Side-chain swaps in a minibinder against a WYL domain-containing protein

The target was a WYL domain-containing protein from Bacteroidota.

Target sequence: MPANKNALIRYKIIDKCLRNRYRRWTIEDLVDACSDALYDMEGIDKGVSLRTVQGDIQIMRSDKLGYNAPIEVYENKFYRYADPEYSINENPLNAEDYELMEKAVCLIGEISENETAKELKKVLSKLKEKLLFLL

Starting binder sequence: NSLRRAFRSIDTDALARALRKTFKIFLPDYSDEKIEELVEIVIEFLEAASKGIIDEEFDKKFMKRLRKVLQ

The predicted pose of the binder on its target:
């Protein structure tokens, strides 16, 4: 689903924001940052809704994508990481993960005239491309 | 053959971890059980292919597993 591409971009933007300890981030600040970045990166003019970013934060806090990000609210309105060294880039995905995915796709592609290999290649190639985009 | 050598050069534990991380991120609606099954399908299929033991019966079985997970 293409919504996952924009969501992963938003998670990266929120992560970049919350790593910046020289600024205090309201939810509206995070919405503005995501909206600006999606416009700059993808040409998306519509902007991002408050509900979307609130949902993003819930997903980032959760184990659904393996982030378990330590996002906390302080003074009732500002967002930060409780661990100032945290980043989503350290936890779920790295360049070695991409290299292993690419190798797996290449090996499956060497298996000719096999229906299972064709389906696995489709699934893994799509995910490899999404992984490359995040790195 | 070259497929066997290439697969044996891969740390399968590292590959399983890379697959699991990737699937969790890009398949957020999948349960942990479905993600683990998909990881197992990939690794077991590659291992079988590297050993040259994929026949028509094996392929049907794996395709059934794969379609079940992806639905």
């Amino acid at each position: 689903m293409p919504a996952n591409k924009n969501a992963l971009i938003r998670y990266k933007i929120i992560d970049k924001c919350l790593r910046n300890r020289y600024r205090r981030w309201t939810i509206e600040d995070l919405v503005d940052a995501c909206s600006d970045a999606l416009y700059d990166m993808e040409g998306i003019d519509k902007g991002v809704s408050l509900r979307t970013v609130q949902g993003d934060i819930q997903i980032m806090r959760s184990d659904k994508l393996g982030y378990n990000a330590p996002i906390e609210v302080y003074e009732n309105k500002f967002y930060r990481y409780a661990d100032p060294e945290y980043s989503i880039n350290e936890n779920p995905l790295n360049a070695e993960d991409y290299e292993l995915m690419e190798k797996a796709v290449c090996l499956i592609g060497e298996i000719s005239e096999n229906e299972t290999a064709k389906e696995l290649k489709k699934v893994l190639s799509k995910l490899k491309e999404k992984l490359l985009f995040l790195l | 053959n070259s497929l066997r050598r290439a697969f044996r050069s891969i740390d399968t534990d590292a590959l399983a971890r890379a697959l699991r991380k990737t699937f969790k991120i890009f398949l957020p609606d999948y349960s942990d059980e479905k993600i683990e099954e998909l990881v197992e399908i990939v690794i077991e299929f590659l291992e079988a292919a590297s050993k040259g033991i994929i026949d028509e019966e094996f392929d049907k079985k794996f395709m059934k597993r794969l379609r079940k997970v992806l639905q």

All structures and binding outcomes described here were predicted by computation, and none was measured.

1. With Phe26→Tyr in place, the binder was predicted to underperform the starting design, which was kept. Phe26, in binder helix 2, had rested against target Leu127, Lys130, Leu131 and Leu134. Tyrosine lost Leu134 and formed hydrogen bonds to the backbone at Lys130 and Leu131, which perhaps did not repay the cost of placing a hydroxyl among leucines.

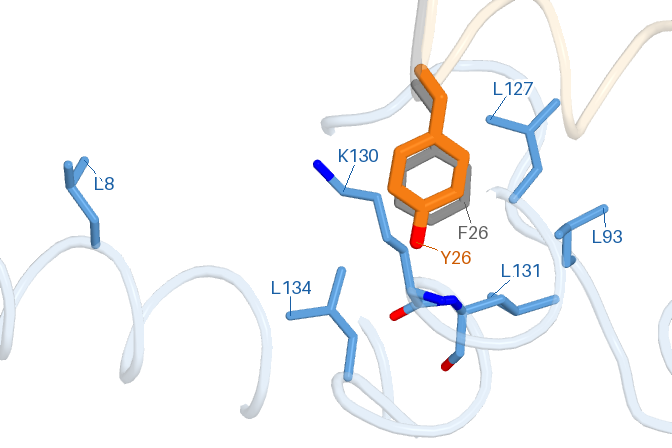
Phe26→Tyr, with the old side chain gray, the new one orange, and target residues including Leu127, Lys130, Leu131 and Leu134 blue. The close-ups each come from a single predicted structure, whose polar contacts are dashed; only those that persist from model to model count as bonds in the text.

2. The predicted effect of Leu3→Met/Ala18→Lys/Leu46→Gly on binding was severely detrimental. Binder Leu3 had touched target Leu107, Ala18 had faced target Asp97 and Leu100, and Leu46 had covered target Leu107 and Ile108. The candidate could not be placed reliably. Glycine would remove a hydrophobic contact and might loosen helix 3, but no swap was isolated.

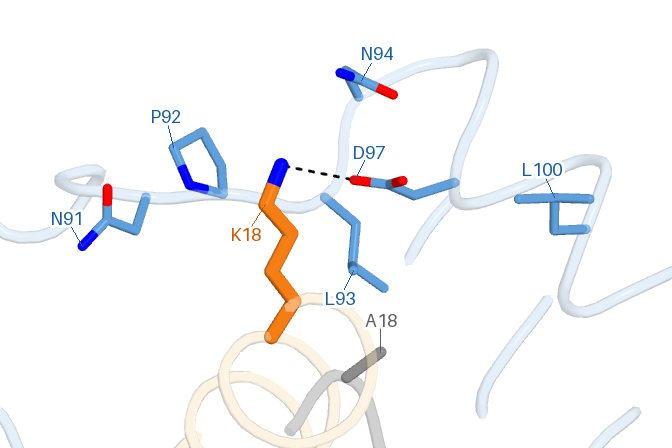
Ala18→Lys near target Asn94, Asp97 and Leu100.

3. The Phe26→Asn candidate was computed to bind far less tightly than the starting design. Asparagine still reached target Leu127 and Lys130 but gave up Leu131 and Leu134. A short polar amide was presumably a poor substitute for a broad ring on this greasy surface.

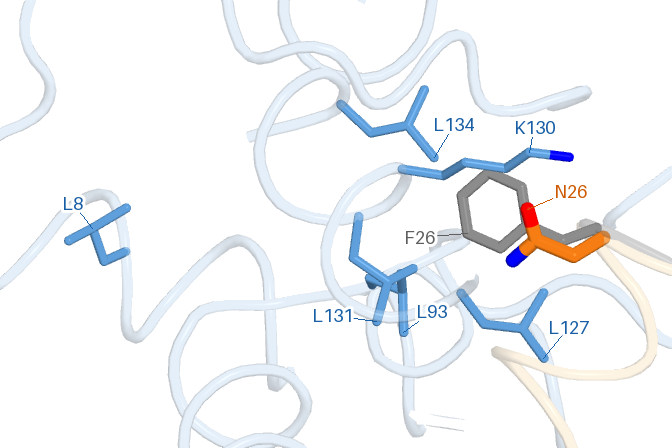
Phe26→Asn among target Leu127, Lys130, Leu131 and Leu134.

4. Ala6→Phe/Ile54→Gln/Leu66→Phe made predicted binding much worse than at the start. In helix 1, Phe6 lay against target Cys106 and Leu107, while loop position 54 stayed marginal. In helix 4, Phe66 kept target Leu120 but lost Glu119. Binder Val42 and Phe45 also lost contacts, and binder Asp59 lost a backbone hydrogen bond to target Thr116, suggesting that new packing came at the expense of the existing fit.

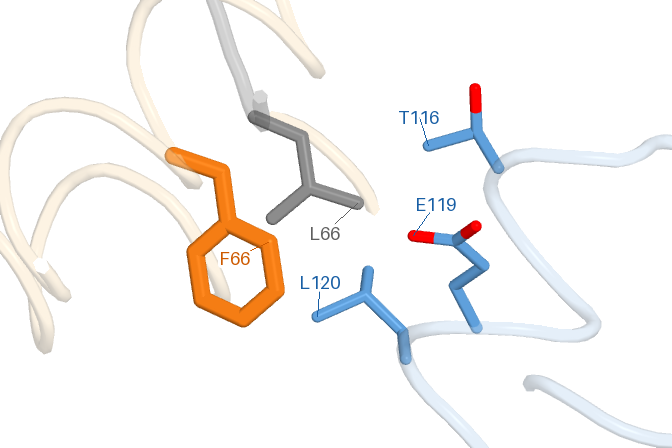
Leu66→Phe beside target Thr116, Glu119 and Leu120.

5. With Ile10→Val/Leu15→Asp/Met63→Phe, the binder was expected to fall far short of the starting design. The original residues had met target Lys103, Leu100 and the Glu115, Thr116 and Glu119 patch, respectively. No dependable complex emerged. A carboxylate facing target Leu100 was a plausible liability, though the other swaps may have contributed.

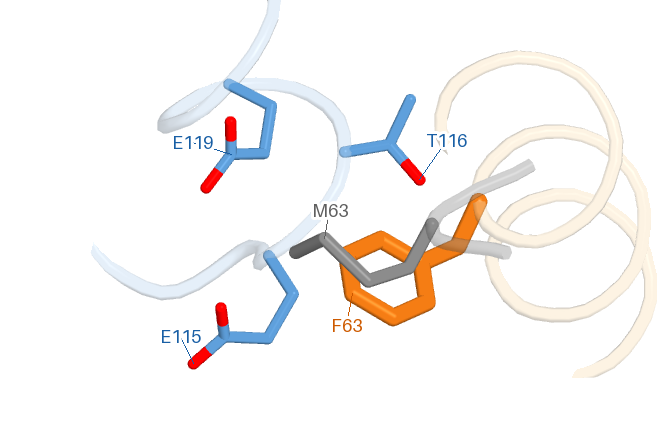
Met63→Phe beside target Glu115, Thr116 and Glu119.

6. The computed effect of Ile41→Trp on binding was favorable, and this candidate became the best design so far. Ile41, in binder helix 3, had only grazed target Leu120, whereas the larger indole lay against both Thr116 and Leu120. Added burial may explain the gain, although contacts also shifted elsewhere: binder Phe7 reached target Leu107 and binder Ile25 reached target Leu134, while binder Phe26 left target Leu131.

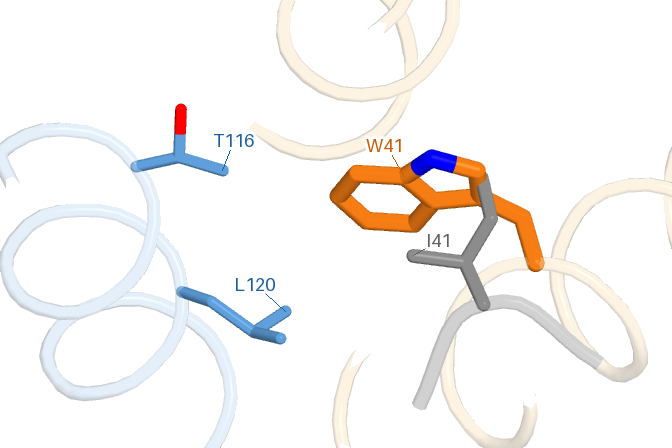
Ile41→Trp with target Thr116 and Leu120.

7. The Phe26→Tyr variant of the Trp41 design was predicted to bind far less tightly than its parent. Tyrosine gained target Leu131 and a hydrogen bond to the backbone of target Lys130, but lost target Met41 and Leu134. Again, a polar tip seemed to cost more than its hydrogen bonding returned.

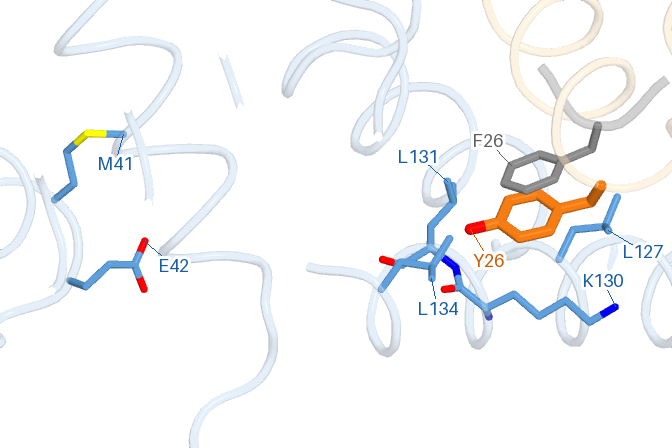
Phe26→Tyr among target Met41, Leu127, Lys130, Leu131 and Leu134.

8. Leu19→Ala made modelled binding much worse than that of the Trp41 design. Leu19, in binder helix 2, had pressed against target Met101, and the alanine candidate had no trustworthy bound arrangement. A methyl group probably left a gap, either at the interface or within the binder itself.

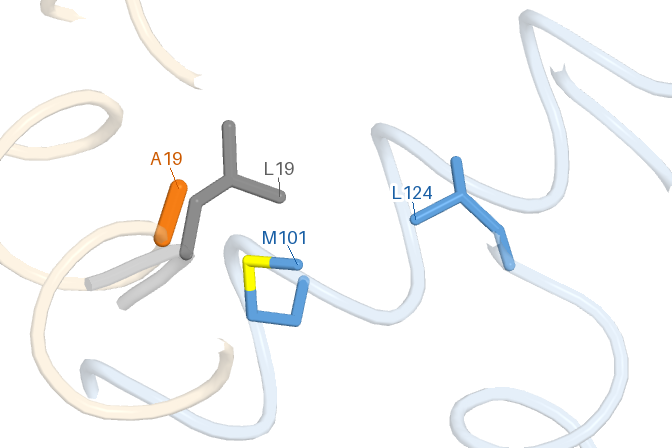
Leu19→Ala near target Met101 and Leu124.

9. Carrying Leu3→Phe/Ile25→Phe/Ala49→Gly, the binder was predicted to underperform the best design so far. Position 3 moved from target Glu110 to Leu107 and Ile111, and Phe25 kept the isoleucine's partners, target Lys12, Leu93 and Leu134. Gly49 nearly lost touch with target Ile111, and binder Arg67 lost its salt bridge to target Glu119. Glycine may have weakened helix 3, but its share could not be separated.

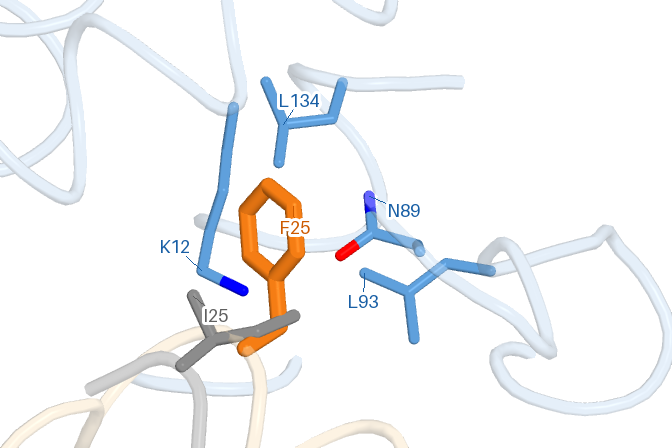
Ile25→Phe among target Lys12, Asn89, Leu93 and Leu134.

10. The effect of Thr22→Glu on predicted binding was strongly detrimental relative to the Trp41 design. Thr22, in binder helix 2, had sat against target Leu127 and Leu131. The candidate found no convincing position, plausibly because glutamate brought extra length and a charge into a nonpolar site.

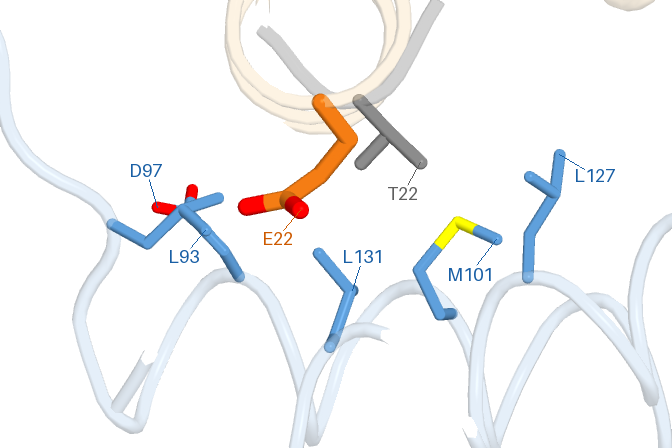
Thr22→Glu, with the variant overlaid on the earlier design's pose, near target Met101, Leu127 and Leu131.

11. The Ile25→Phe/Phe45→Thr/Ile54→Leu candidate was computed to bind far less tightly than the Trp41 design. Phe25 kept target Leu134 but exchanged Lys12 and Leu93 for Gly66 and Pro92. In helix 3, Thr45 held only target Leu120, where the ring had also covered Thr116 and Ala117. Leu54 settled against target Asn114, while binder Pro28 and Met63 lost contacts. These scattered changes implicated no single swap.

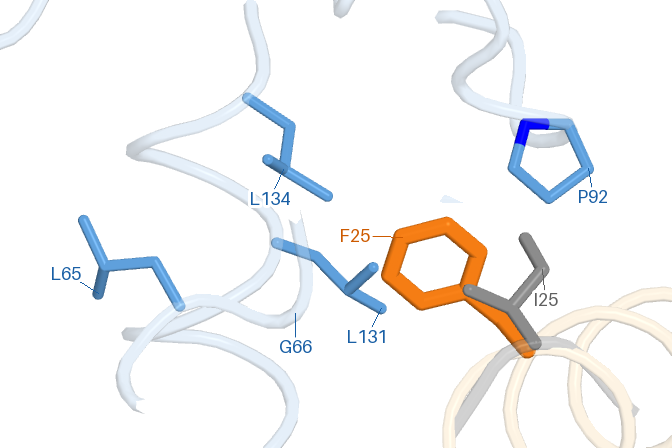
Ile25→Phe, with the old binder overlaid on the new pose, near target Gly66, Pro92 and Leu134.

12. Leu46→Ala left predicted binding much worse than that of the best design so far. Leu46, in binder helix 3, had spanned target Leu107 and Ile108, and without it no reliable complex formed. Since alanine suits helices, lost hydrophobic bulk was the likelier cause than lost helicity.

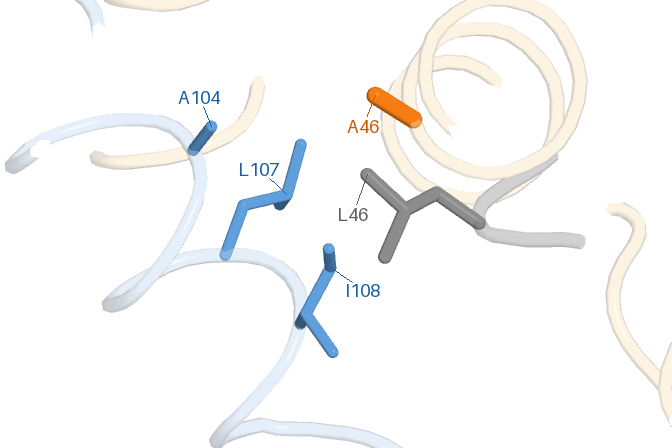
Leu46→Ala beside target Ala104, Leu107 and Ile108.

13. With Phe45→Tyr in place, the binder was expected to trail the Trp41 design. The ring stayed on target Thr116, Ala117 and Leu120 and added a hydrogen bond to Asn114. However, binder Trp41 left target Thr116, binder Val42 left target Leu120, and binder Arg67 lost its salt bridge. Accommodating the hydroxyl may have displaced these neighbors.

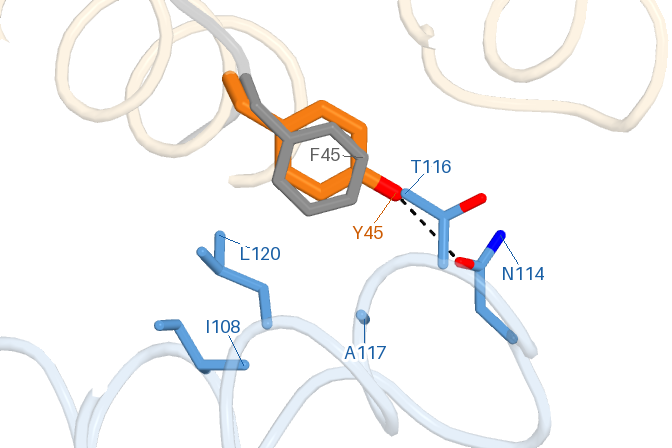
Phe45→Tyr among target Asn114, Thr116, Ala117 and Leu120.

14. The modelled effect of Phe7→Tyr/Ala18→Ser/Phe45→Thr was a large loss of binding against the best design so far. Tyr7 drew back from target Leu107, Ser18 added a hydrogen bond to target Asp97, and Thr45 retained only target Leu120. Binder Ile25 also lost target Lys12 and Leu134. The combined loss of packing probably outweighed the polar gain.

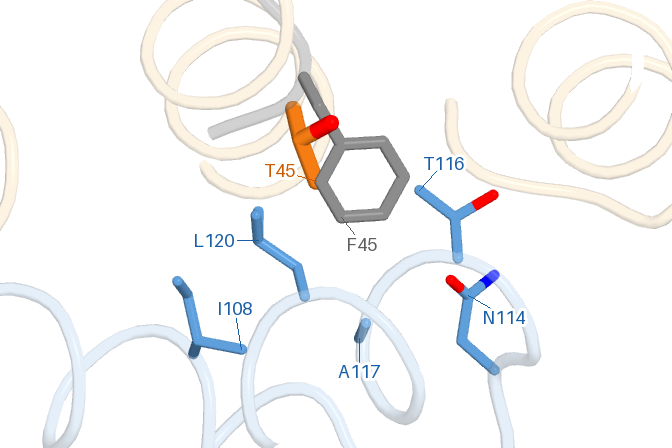
Phe45→Thr among target Thr116, Ala117 and Leu120.

15. The Ala14→Arg/Leu46→His/Arg67→Asp variant was predicted to bind far more weakly than the Trp41 design. Binder Ala14 had touched target Leu100, Leu46 had covered target Leu107 and Ile108, and Arg67 had paired with target Glu119. No credible placement was found. Any of the swaps could have hurt, since two put polar groups by hydrophobic residues and the third set one acid opposite another.

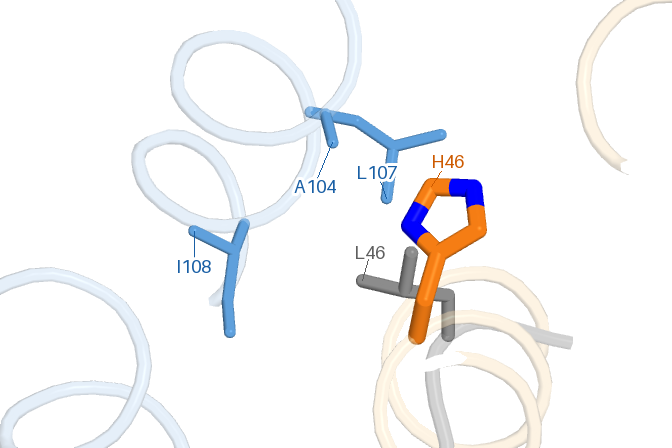
Leu46→His, with the variant overlaid on the earlier design's pose, beside target Ala104, Leu107 and Ile108.

16. Phe26→Gln made computed binding much worse than that of the best design so far. The ring had contacted target Met41, Leu127, Lys130 and Leu134, whereas the glutamine candidate's position was uncertain. Together with tyrosine and asparagine, this suggested a preference for a wholly nonpolar side chain.

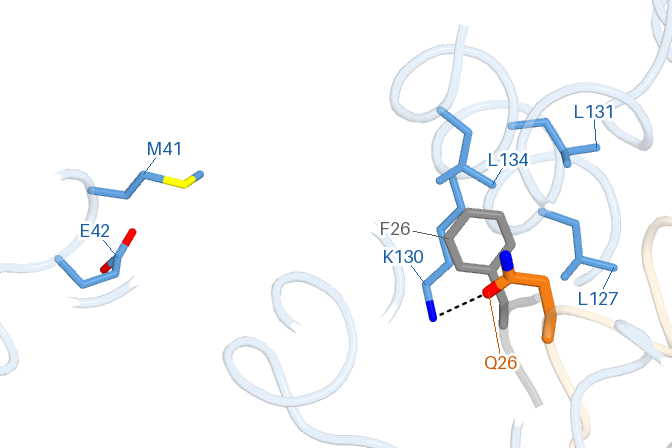
Phe26→Gln among target Met41, Leu127, Lys130 and Leu134.

17. With Ile25→Phe/Trp41→Ile/Phe45→Thr in place, the binder was predicted to outbind the Trp41 design, and it became the best design so far. Phe25 held target Lys12, Leu93 and Leu134, while Ile41 and Thr45 each kept only target Leu120. Binder Ile10, Thr22 and Phe26 gained target Leu107, Met101 and Leu131, respectively, although helix 1 lost contacts. Candidate 11 had shared Phe25 and Thr45 but carried Trp41 and Leu54, so the pair's value apparently depended on one or both of those positions.

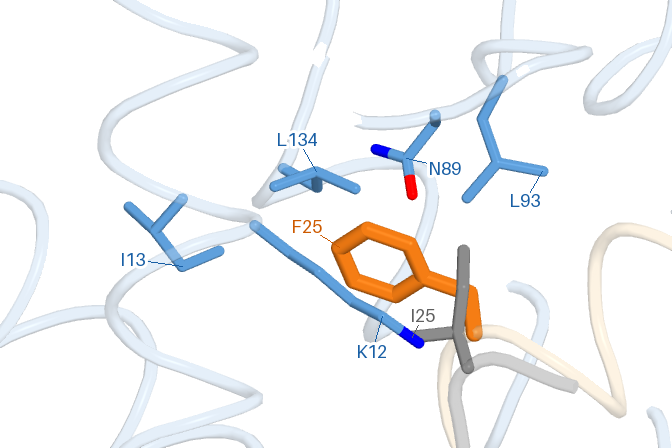
Ile25→Phe among target Lys12, Ile13, Leu93 and Leu134.

18. The predicted effect of Lys21→Thr on the binding of candidate 17 was detrimental. Lys21, in binder helix 2, had lain along target Asn91, Leu93 and Asp97, with a salt bridge to Asp97 and a hydrogen bond to the Pro92 backbone. Threonine merely touched target Pro92 and Leu93, and its lack of reach and charge likely explained the decline.

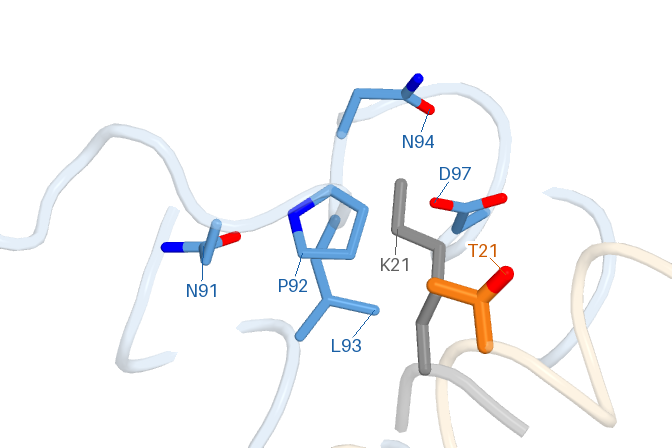
Lys21→Thr near target Asn91, Pro92, Leu93 and Asp97.

19. The Thr45→Ala variant was computed to bind far less tightly than candidate 17. Both side chains touched target Leu120, so the local contacts did not explain the drop. A wider shift was possible, as binder Phe23, Phe26 and Ile41 lost target Leu124, Leu131 and Leu120, respectively, while other contacts formed.

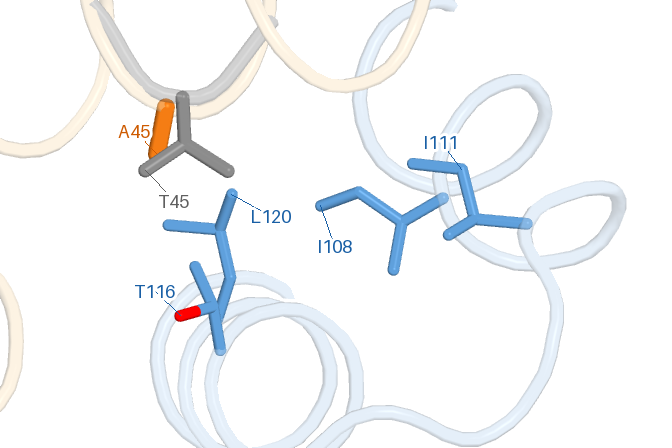
Thr45→Ala among target Ile108, Ile111, Thr116 and Leu120.

The best design overall was candidate 17, which was predicted to bind far better than the start and had a confidently modelled interface. Because position 41 had reverted to isoleucine, its net change was Ile25→Phe/Phe45→Thr.

Final binder sequence: NSLRRAFRSIDTDALARALRKTFKFFLPDYSDEKIEELVEIVIETLEAASKGIIDEEFDKKFMKRLRKVLQ

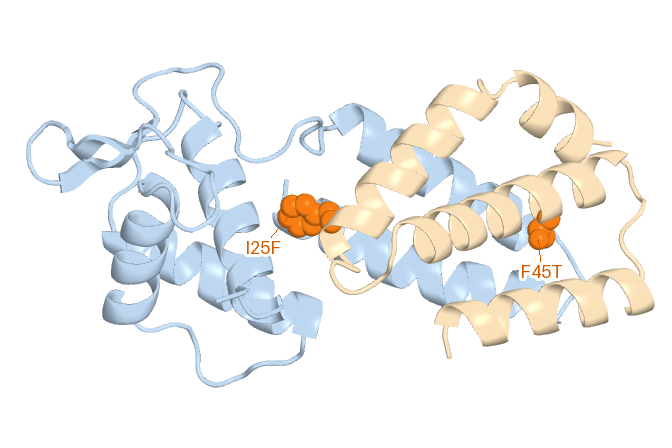
The whole final complex, with the target pale blue, the binder pale orange, and the side chains changed by Ile25→Phe/Phe45→Thr as orange spheres.

For this target, the predictions favored a largely nonpolar face on binder helices 2 and 3. Single swaps supported Phe26 against target Leu127, Lys130 and Leu131, Leu19 against target Met101, and Leu46 against target Leu107 and Ile108. They also favored uncharged threonine over glutamate at binder position 22, and a long, positive side chain at position 21 to pair with target Asp97. Binder Phe25, near target Lys12, Leu93 and Leu134, and binder Thr45, on target Leu120, were favored only together and alongside binder Ile41 and Ile54. Binder Asp59 supplied hydrogen bonds around target Thr116, but was never varied.

The predictions disfavored polar groups at binder position 26, a negative charge at 22, tyrosine at 45, and trimming 19, 45 or 46 to alanine. A new hydrogen bond was no guarantee of better predicted binding when established packing was lost with it.